# Covering an Arginine-Rich Patch Beside a Phe-Gly Loop

The surface covered here belongs to an NADH:ubiquinone oxidoreductase intermediate-associated protein 30 domain-containing protein from leotiomyceta. It mixes positive charge (Arg28, Arg90, Arg103, Arg107, Arg139) with a small flexible stretch, Leu54 to Ala57, and a greasy loop containing Phe164 and Phe165. Glu108 adds a lone negative charge beside the arginines.

Target sequence: MEYPTNKQIIFGPDWDLNRWTASDDRVRGGSSVSNLEPTAEGVLFHGNLDIETLGGAGFASQCTVGNDQIWDLTGHDGIELHIVPLDGYRYTFSLTEEIPQQRPEGREQSAVVWEYDFCASETGHEVRLSWKDLKPTYRGKPVEDARPLDLSHIRRFRIMIRSFFGAQQGDFSLNIKSIGLFRESYLDNPSATKESIGRGDKQTEPKKTREKKRWLPNCCPS

The binder is a 65-residue, three-helix miniprotein. Helix 1 runs along Phe165, the loop after it enters the arginine cluster, helix 2 faces Arg28 and Leu54 to Gly56, and the end of helix 3 meets Phe164 to Ala167.

Starting binder, the first template: MSEESTKEEIFKEAWQLYQYLSSLLMDDDISPKSVKKIRKLIKMLYKFLKENFPGYVEEELKKNR

A model of the two together, with the target as the first chain:
Amino acid sequence: MEYPTNKQIIFGPDWDLNRWTASDDRVRGGSSVSNLEPTAEGVLFHGNLDIETLGGAGFASQCTVGNDQIWDLTGHDGIELHIVPLDGYRYTFSLTEEIPQQRPEGREQSAVVWEYDFCASETGHEVRLSWKDLKPTYRGKPVEDARPLDLSHIRRFRIMIRSFFGAQQGDFSLNIKSIGLFRESYLDNPSATKESIGRGDKQTEPKKTREKKRWLPNCCPS
Amino acid sequence: MSEESTKEEIFKEAWQLYQYLSSLLMDDDISPKSVKKIRKLIKMLYKFLKENFPGYVEEELKKNR
Repeated sequence: MEYPTNKQIIFGPDWDLNRWTASDDRVRGGSSVSNLEPTAEGVLFHGNLDIETLGGAGFASQCTVGNDQIWDLTGHDGIELHIVPLDGYRYTFSLTEEIPQQRPEGREQSAVVWEYDFCASETGHEVRLSWKDLKPTYRGKPVEDARPLDLSHIRRFRIMIRSFFGAQQGDFSLNIKSIGLFRESYLDNPSATKESIGRGDKQTEPKKTREKKRWLPNCCPS
Repeated sequence: MSEESTKEEIFKEAWQLYQYLSSLLMDDDISPKSVKKIRKLIKMLYKFLKENFPGYVEEELKKNR
């Protein structure tokens, strides 16, 4: 019987770049460019974020290809990106749970996108986000009453840099070693997984201690 | 009502419109013809805001860094 793992890699460290494609503002007449290039330990997300062409707007992103791929992320507590920050820009990670049908002329209809922003220089080498840290947006606006994210039907992953209405621009670089799932171990017990040789030891260790202290919520709106 | 209060209100409305139009460029469900019109509006509005409300624009950009 296999025990559950606390981490599971989805992409990397050996990336299949055929599963990713650029989605840059050039389709909107902008001049931003993104690339994913292999490295010894993962990929380099890099390029240029141009905001002059679109009057202070701009974006460059890489997303997974295809509309028939489904990832099941259930059984985990969130996403972990392993990165090597090379600049101080703000990056956006996002998930899409369902890609709507195309309009007759071929455009995809708008969908809810679940986003998480992080500043590369502030996160160190690991970006951990729980499912509740993802913010639902629709057509660029926060969604107040979004349905819960359906983790059993994730259809698209995206990493993006954007202007944040003129706040950033320029050459960007982010090393990404892997994107994966994590689970907070309830016990956080490294010895919880044992290989049994057929019989357990007889050991009685009655040691009960104290009640767990309940945390008060800390709301920090902005 | 003071002139500065009115100027702040005008900026707030114009900035919200700028943000909305900029966000539409990231939406897959926007036609190429609409993109062309939105690009022109964004460029004009951003220039207007920077020329007439530079201090307000600077403060907004600090919030996003």

Every structure and every effect on binding below is a model's estimate, reasonable perhaps, but not a laboratory result. Each candidate is compared with the current template, and replaces it only if it is predicted to bind better.

## Candidate 1: S22R, R39L and I42T

S22R on helix 1 is combined with R39L and I42T on helix 2. Predicted affinity decreases greatly, and the template stays. In the template, Ser22 rests against the target's Phe165, Arg39 against Gly29 and Leu54, and Ile42 against Gly55. The model finds no reliable placement for the new side chains, so the contacts cannot say which edit does the harm.

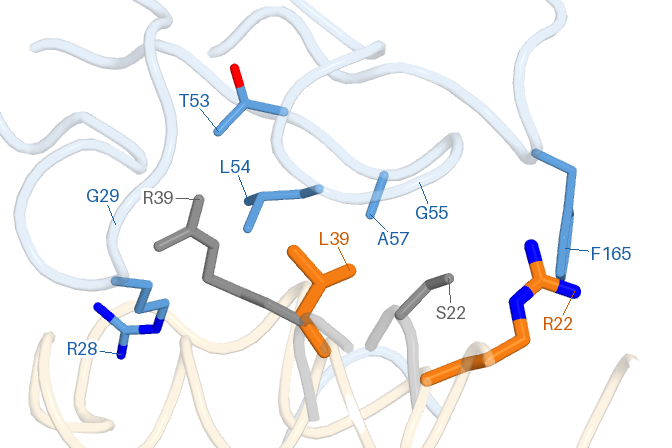
Binder edits S22R and R39L near target Arg28, Leu54 and Phe165, with old side chains gray, new ones orange and target residues blue. The close-ups each come from a single predicted structure, whose polar contacts are dashed; some don't hold up in repeat predictions, and the text doesn't count them.

## Candidate 2: Y18M, L24K and D28S

Y18M and L24K change helix 1, and D28S changes the loop after it. This set underperforms the template by a wide margin in silico and is dropped. Binder Tyr18 hydrogen-bonds through its side chain to the backbone of target Gly55 and covers Phe165; Leu24 grazes Arg139; Asp28 pairs with Arg28 but sits near the like-charged Glu108. The replacements again have no dependable modelled position, leaving the cause open.

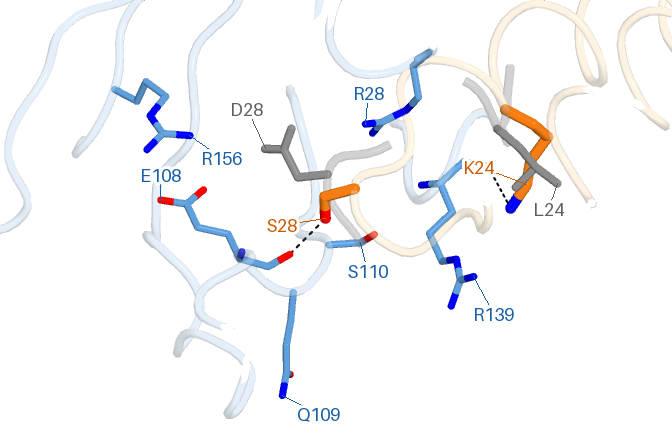
Binder edits D28S and L24K near target Arg28, Glu108 and Arg139.

## Candidate 3: D29W

In the loop, D29W makes the modelled interaction weaker, so the template is kept. Asp29 forms salt bridges with target Arg103, Arg107 and Arg139, and also bonds to Glu108 and Ser110. Trp29 still lies against Arg103, Ser110 and Arg139, and its backbone bonds to Arg107, but the salt bridges are gone. The likely reason is that an uncharged ring cannot replace an acid among three arginines.

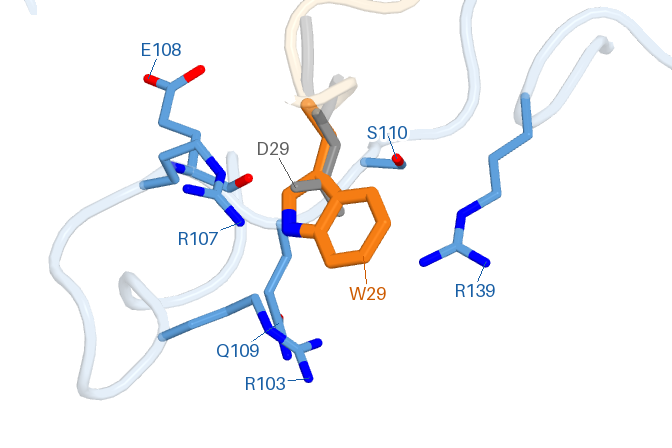
Binder edit D29W among target Arg103, Arg107 and Arg139.

## Candidate 4: D28P

One position earlier in the loop, D28P outperforms the template in silico and becomes the new template. Asp28 has a salt bridge with target Arg28, yet its charge also lies close to Glu108. Pro28 gives up the bridge and rests against Glu108 instead. Relief from that repulsion may outweigh the lost pairing.

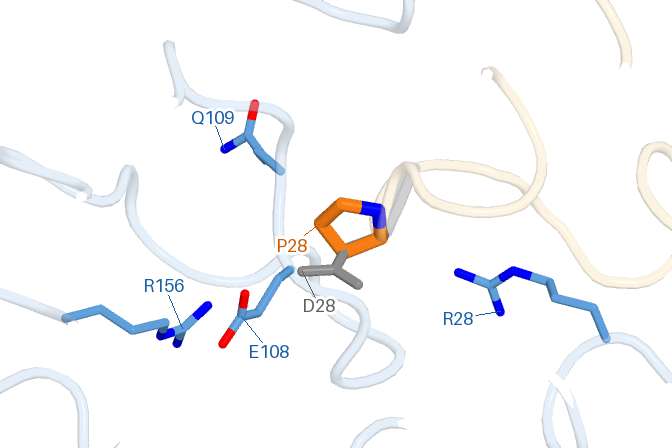
Binder edit D28P beside target Arg28 and Glu108.

## Candidate 5: L24A, I30V and P32Y

L24A trims helix 1, I30V changes the loop, and P32Y alters the start of helix 2. Together they lower predicted affinity, and Pro28 is carried on without them. Leu24 covers target Arg139, whereas Ala24 only brushes Arg28. Val30 gains a backbone hydrogen bond to Arg28, but Tyr32 finds no lasting partner. Elsewhere, Asp29 loses its bridge to Arg107 and Ile42 leaves Gly55. The smaller Ala24 probably covers less surface, though its share of the drop is unknown.

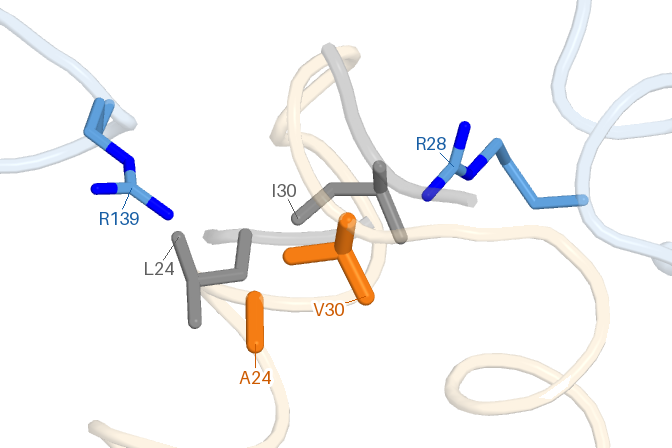
Binder edits I30V and L24A near target Arg28 and Arg139.

## Candidate 6: R39D

On helix 2, R39D causes a large fall in predicted affinity and is rejected. Arg39 lies along target Gly29 and Leu54; Asp39 keeps only Leu54. The shorter, oppositely charged side chain is presumably a poor stand-in, but one lost contact seems too little to explain so large a drop.

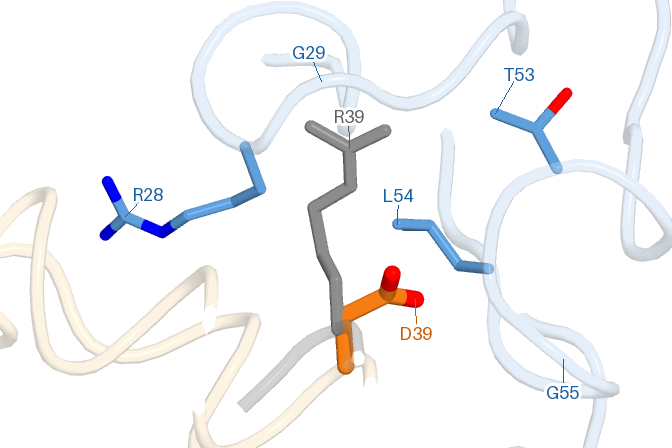
Binder edit R39D near target Arg28, Gly29 and Leu54.

## Candidate 7: D27E

With D27E, at the start of the loop, the modelled interaction gets weaker and the template does not change. Glu27 keeps the backbone bond to target Arg28, the side-chain bond to Ser110 and contact with Arg139, but loses its salt bridge with Arg139. Neighboring Asp29 also loses its bridge to Arg107. Charge is unchanged, so the extra length of glutamate is the likely problem.

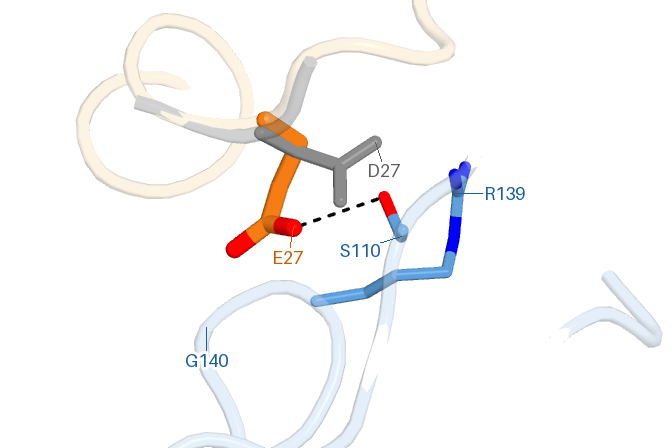
Binder edit D27E near target Ser110 and Arg139.

## Candidate 8: Y18S

Y18S, in the middle of helix 1, greatly underperforms in silico, and Tyr18 remains. The tyrosine side chain hydrogen-bonds to the backbone of target Gly55 while lying against Phe165. Ser18 still touches Phe165 but no longer bonds to Gly55. Serine has a hydroxyl too, so its small size is the probable weakness.

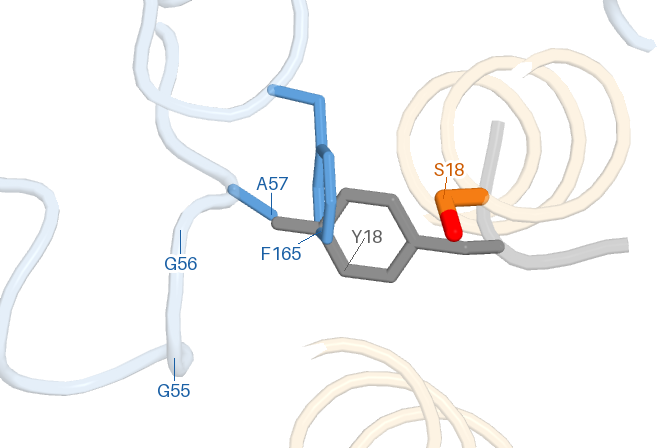
Binder edit Y18S near target Gly55 and Phe165.

## Candidate 9: N64Y

Near the end of helix 3, N64Y raises predicted affinity and is carried forward. In the template, Asn64 rests against target Phe164 alone. Tyr64 covers Phe164, Phe165 and Ala167, and its backbone bonds to Arg90. A broad aromatic side chain plausibly suits this greasy loop better than a small polar one.

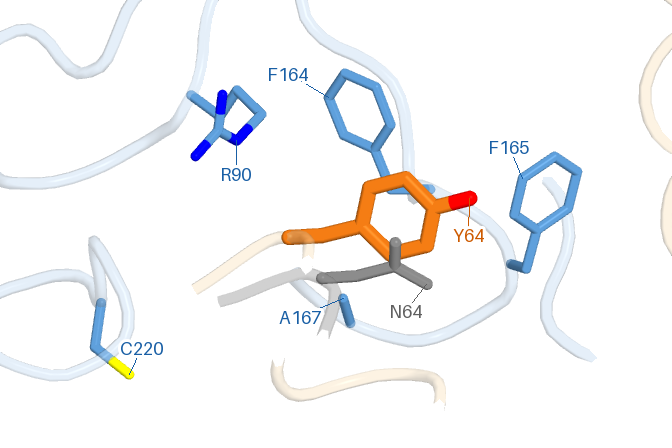
Binder edit N64Y near target Arg90, Phe164, Phe165 and Ala167.

## Candidate 10: Y18W, Y20F and S31N

Y18W and Y20F alter helix 1, and S31N alters the loop. The set fares far worse than the template in the predictions and goes no further. Trp18 keeps the bond to target Gly55's backbone and the contact with Phe165, and adds Gly56. Phe20 holds Lys141 but drops Gly140, and Asn31 makes no stable contact. Ser22, Leu24 and Arg39 each lose a contact as well. These changes do not clearly account for the size of the fall.

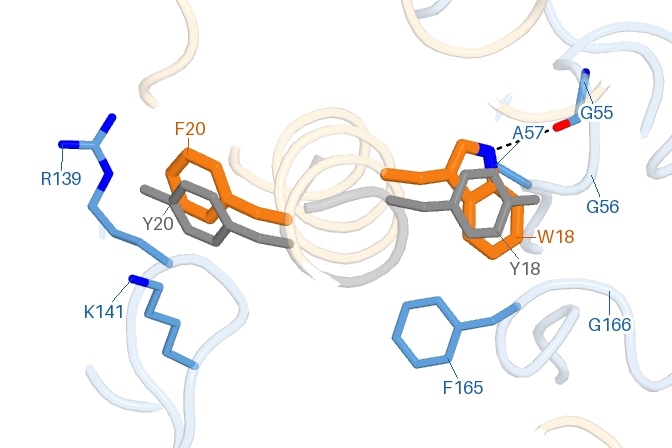
Binder edits Y18W and Y20F near target Gly55, Lys141 and Phe165.

## Candidate 11: Y20A, I42V and Y46W

Y20A on helix 1 joins I42V and Y46W on helix 2. Predicted affinity is essentially unchanged, so the template stays. Ala20 merely grazes target Lys141, and Val42 touches Leu54, Gly55 and Ala57 lightly. Trp46 covers Gly55 and Gly56 just as Tyr46 does, as might be expected of one aromatic replacing another. Small gains and losses elsewhere may cancel out.

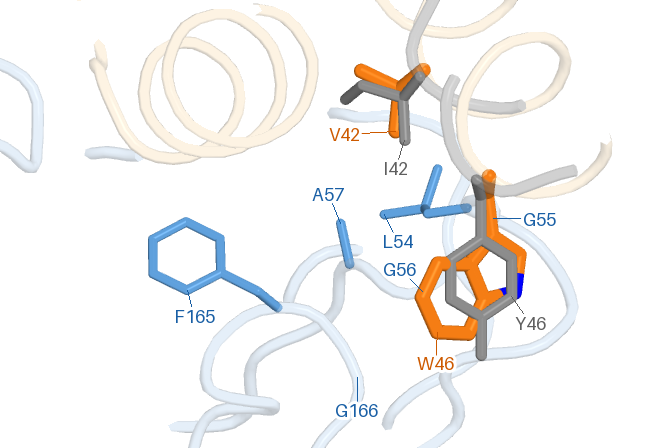
Binder edits Y46W and I42V near target Leu54, Gly55 and Gly56.

## Candidate 12: P28K, K43H and R65I

P28K sits in the loop, K43H on helix 2, and R65I at the tail. As a group they weaken the modelled interaction, and none is kept. Lys28 forms a salt bridge with target Glu108 but comes near the like-charged Arg156 and Arg158, a probable cost. His43 keeps its bond to Thr53's backbone and adds one to Gly55's, while Ile65 loses Arg65's bond to the backbone of Ala167. The three effects cannot be separated.

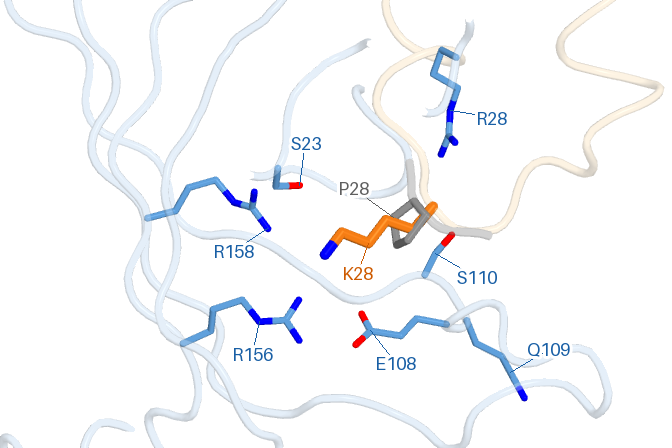
Binder edit P28K near target Glu108, Arg156 and Arg158.

## Candidate 13: I30L, I42V and L61Q

I30L in the loop, I42V on helix 2 and L61Q on helix 3 together outperform the template in silico, and all three enter the new one. Leu30 settles against target Arg28, which Ile30 only grazes. Val42 touches its surroundings more lightly than Ile42. Gln61 gives up Phe165 as a packing partner but hydrogen-bonds through its side chain to the backbone of Phe165 and Gly166. That polar gain may help, though no single edit can claim the improvement.

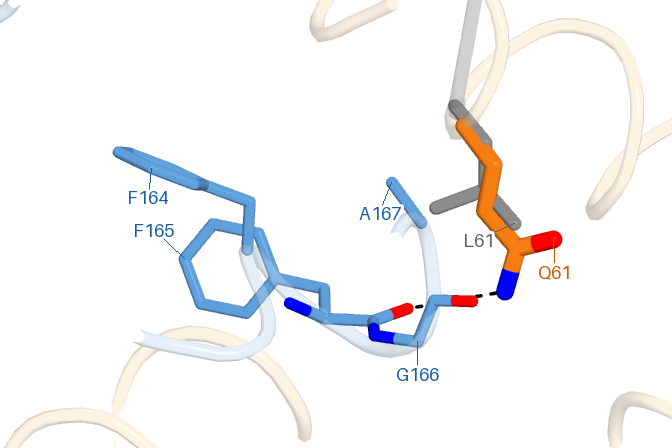
Binder edit L61Q near target Phe165, Gly166 and Ala167.

## Candidate 14: R39K, Y64A and R65P

R39K on helix 2 is tried with Y64A and R65P at the far end. Predicted affinity decreases, and the template holds. Lys39 bonds to the backbone of target Gly29 rather than Arg28 and still meets Leu54. Ala64 only skims Phe164 and Ala167, losing Phe165 and the backbone bond to Arg90. Pro65 takes up a backbone bond to Arg90 but leaves Ala167. Loss of the aromatic surface at 64 is a plausible contributor, not a proven one.

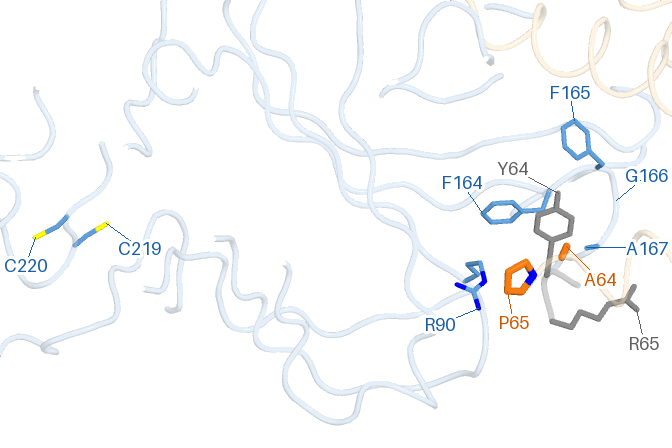
Binder edits Y64A and R65P near target Arg90, Phe164, Phe165 and Ala167.

## Candidate 15: L24R, P28A and Y64Q

L24R on helix 1, P28A in the loop and Y64Q on helix 3 form a set that underperforms in silico, so the template is unchanged. Arg24 still lies against target Arg139, now with like charges close together, which probably costs something. Ala28 makes only light contacts where Pro28 rests firmly on Glu108. Gln64 keeps Arg90, Phe164 and Ala167 but loses Phe165. The blame cannot be divided.

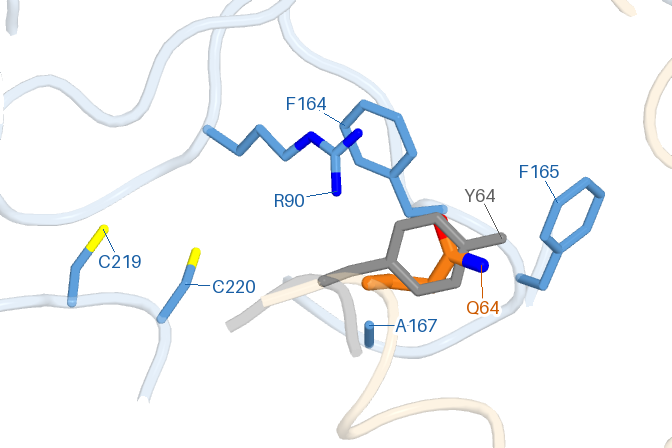
Binder edit Y64Q near target Arg90, Phe164, Phe165 and Ala167.

## The design that remains

The best design carries D28P, I30L, I42V, L61Q and N64Y, and its predicted affinity is far higher than the starting binder's.

Final binder: MSEESTKEEIFKEAWQLYQYLSSLLMDPDLSPKSVKKIRKLVKMLYKFLKENFPGYVEEEQKKYR

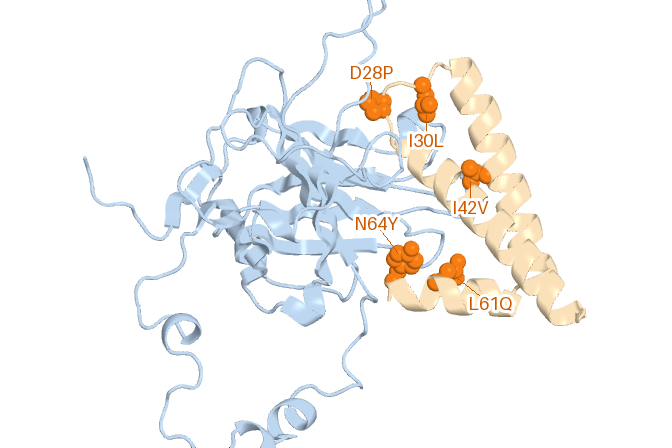
The whole final complex, with the target pale blue, the binder pale orange and the side chains that differ from the start shown as orange spheres.

## What this target wants from a binder

The predictions favor short acids at binder positions 27 and 29, facing target Arg103, Arg107 and Arg139. Glutamate at 27 and tryptophan at 29 each lower predicted affinity on their own. Between them, proline at 28 is favored over aspartate. Serine, lysine and alanine there appear only in weaker sets, so their own effects are uncertain.

Tyrosine at 18 looks central: serine alone is very costly, and the sets with methionine or tryptophan also fall far. Arginine at 39 is similarly favored over aspartate, while leucine and lysine were tested only in losing combinations.

Tyrosine at 64 suits the Phe164 to Ala167 loop better than asparagine, and the sets carrying alanine or glutamine there do worse. Glutamine at 61 and leucine at 30 belong to an improving set, which supports them without isolating them. Valine at 42 appears in both that set and a neutral one, so it seems tolerated.

At position 24, leucine is the safer choice: every set that replaces it, with lysine, alanine or arginine, loses predicted affinity. The advice is to avoid adding positive charge near the target's arginines, shrinking Tyr18, or giving up the acids in the loop.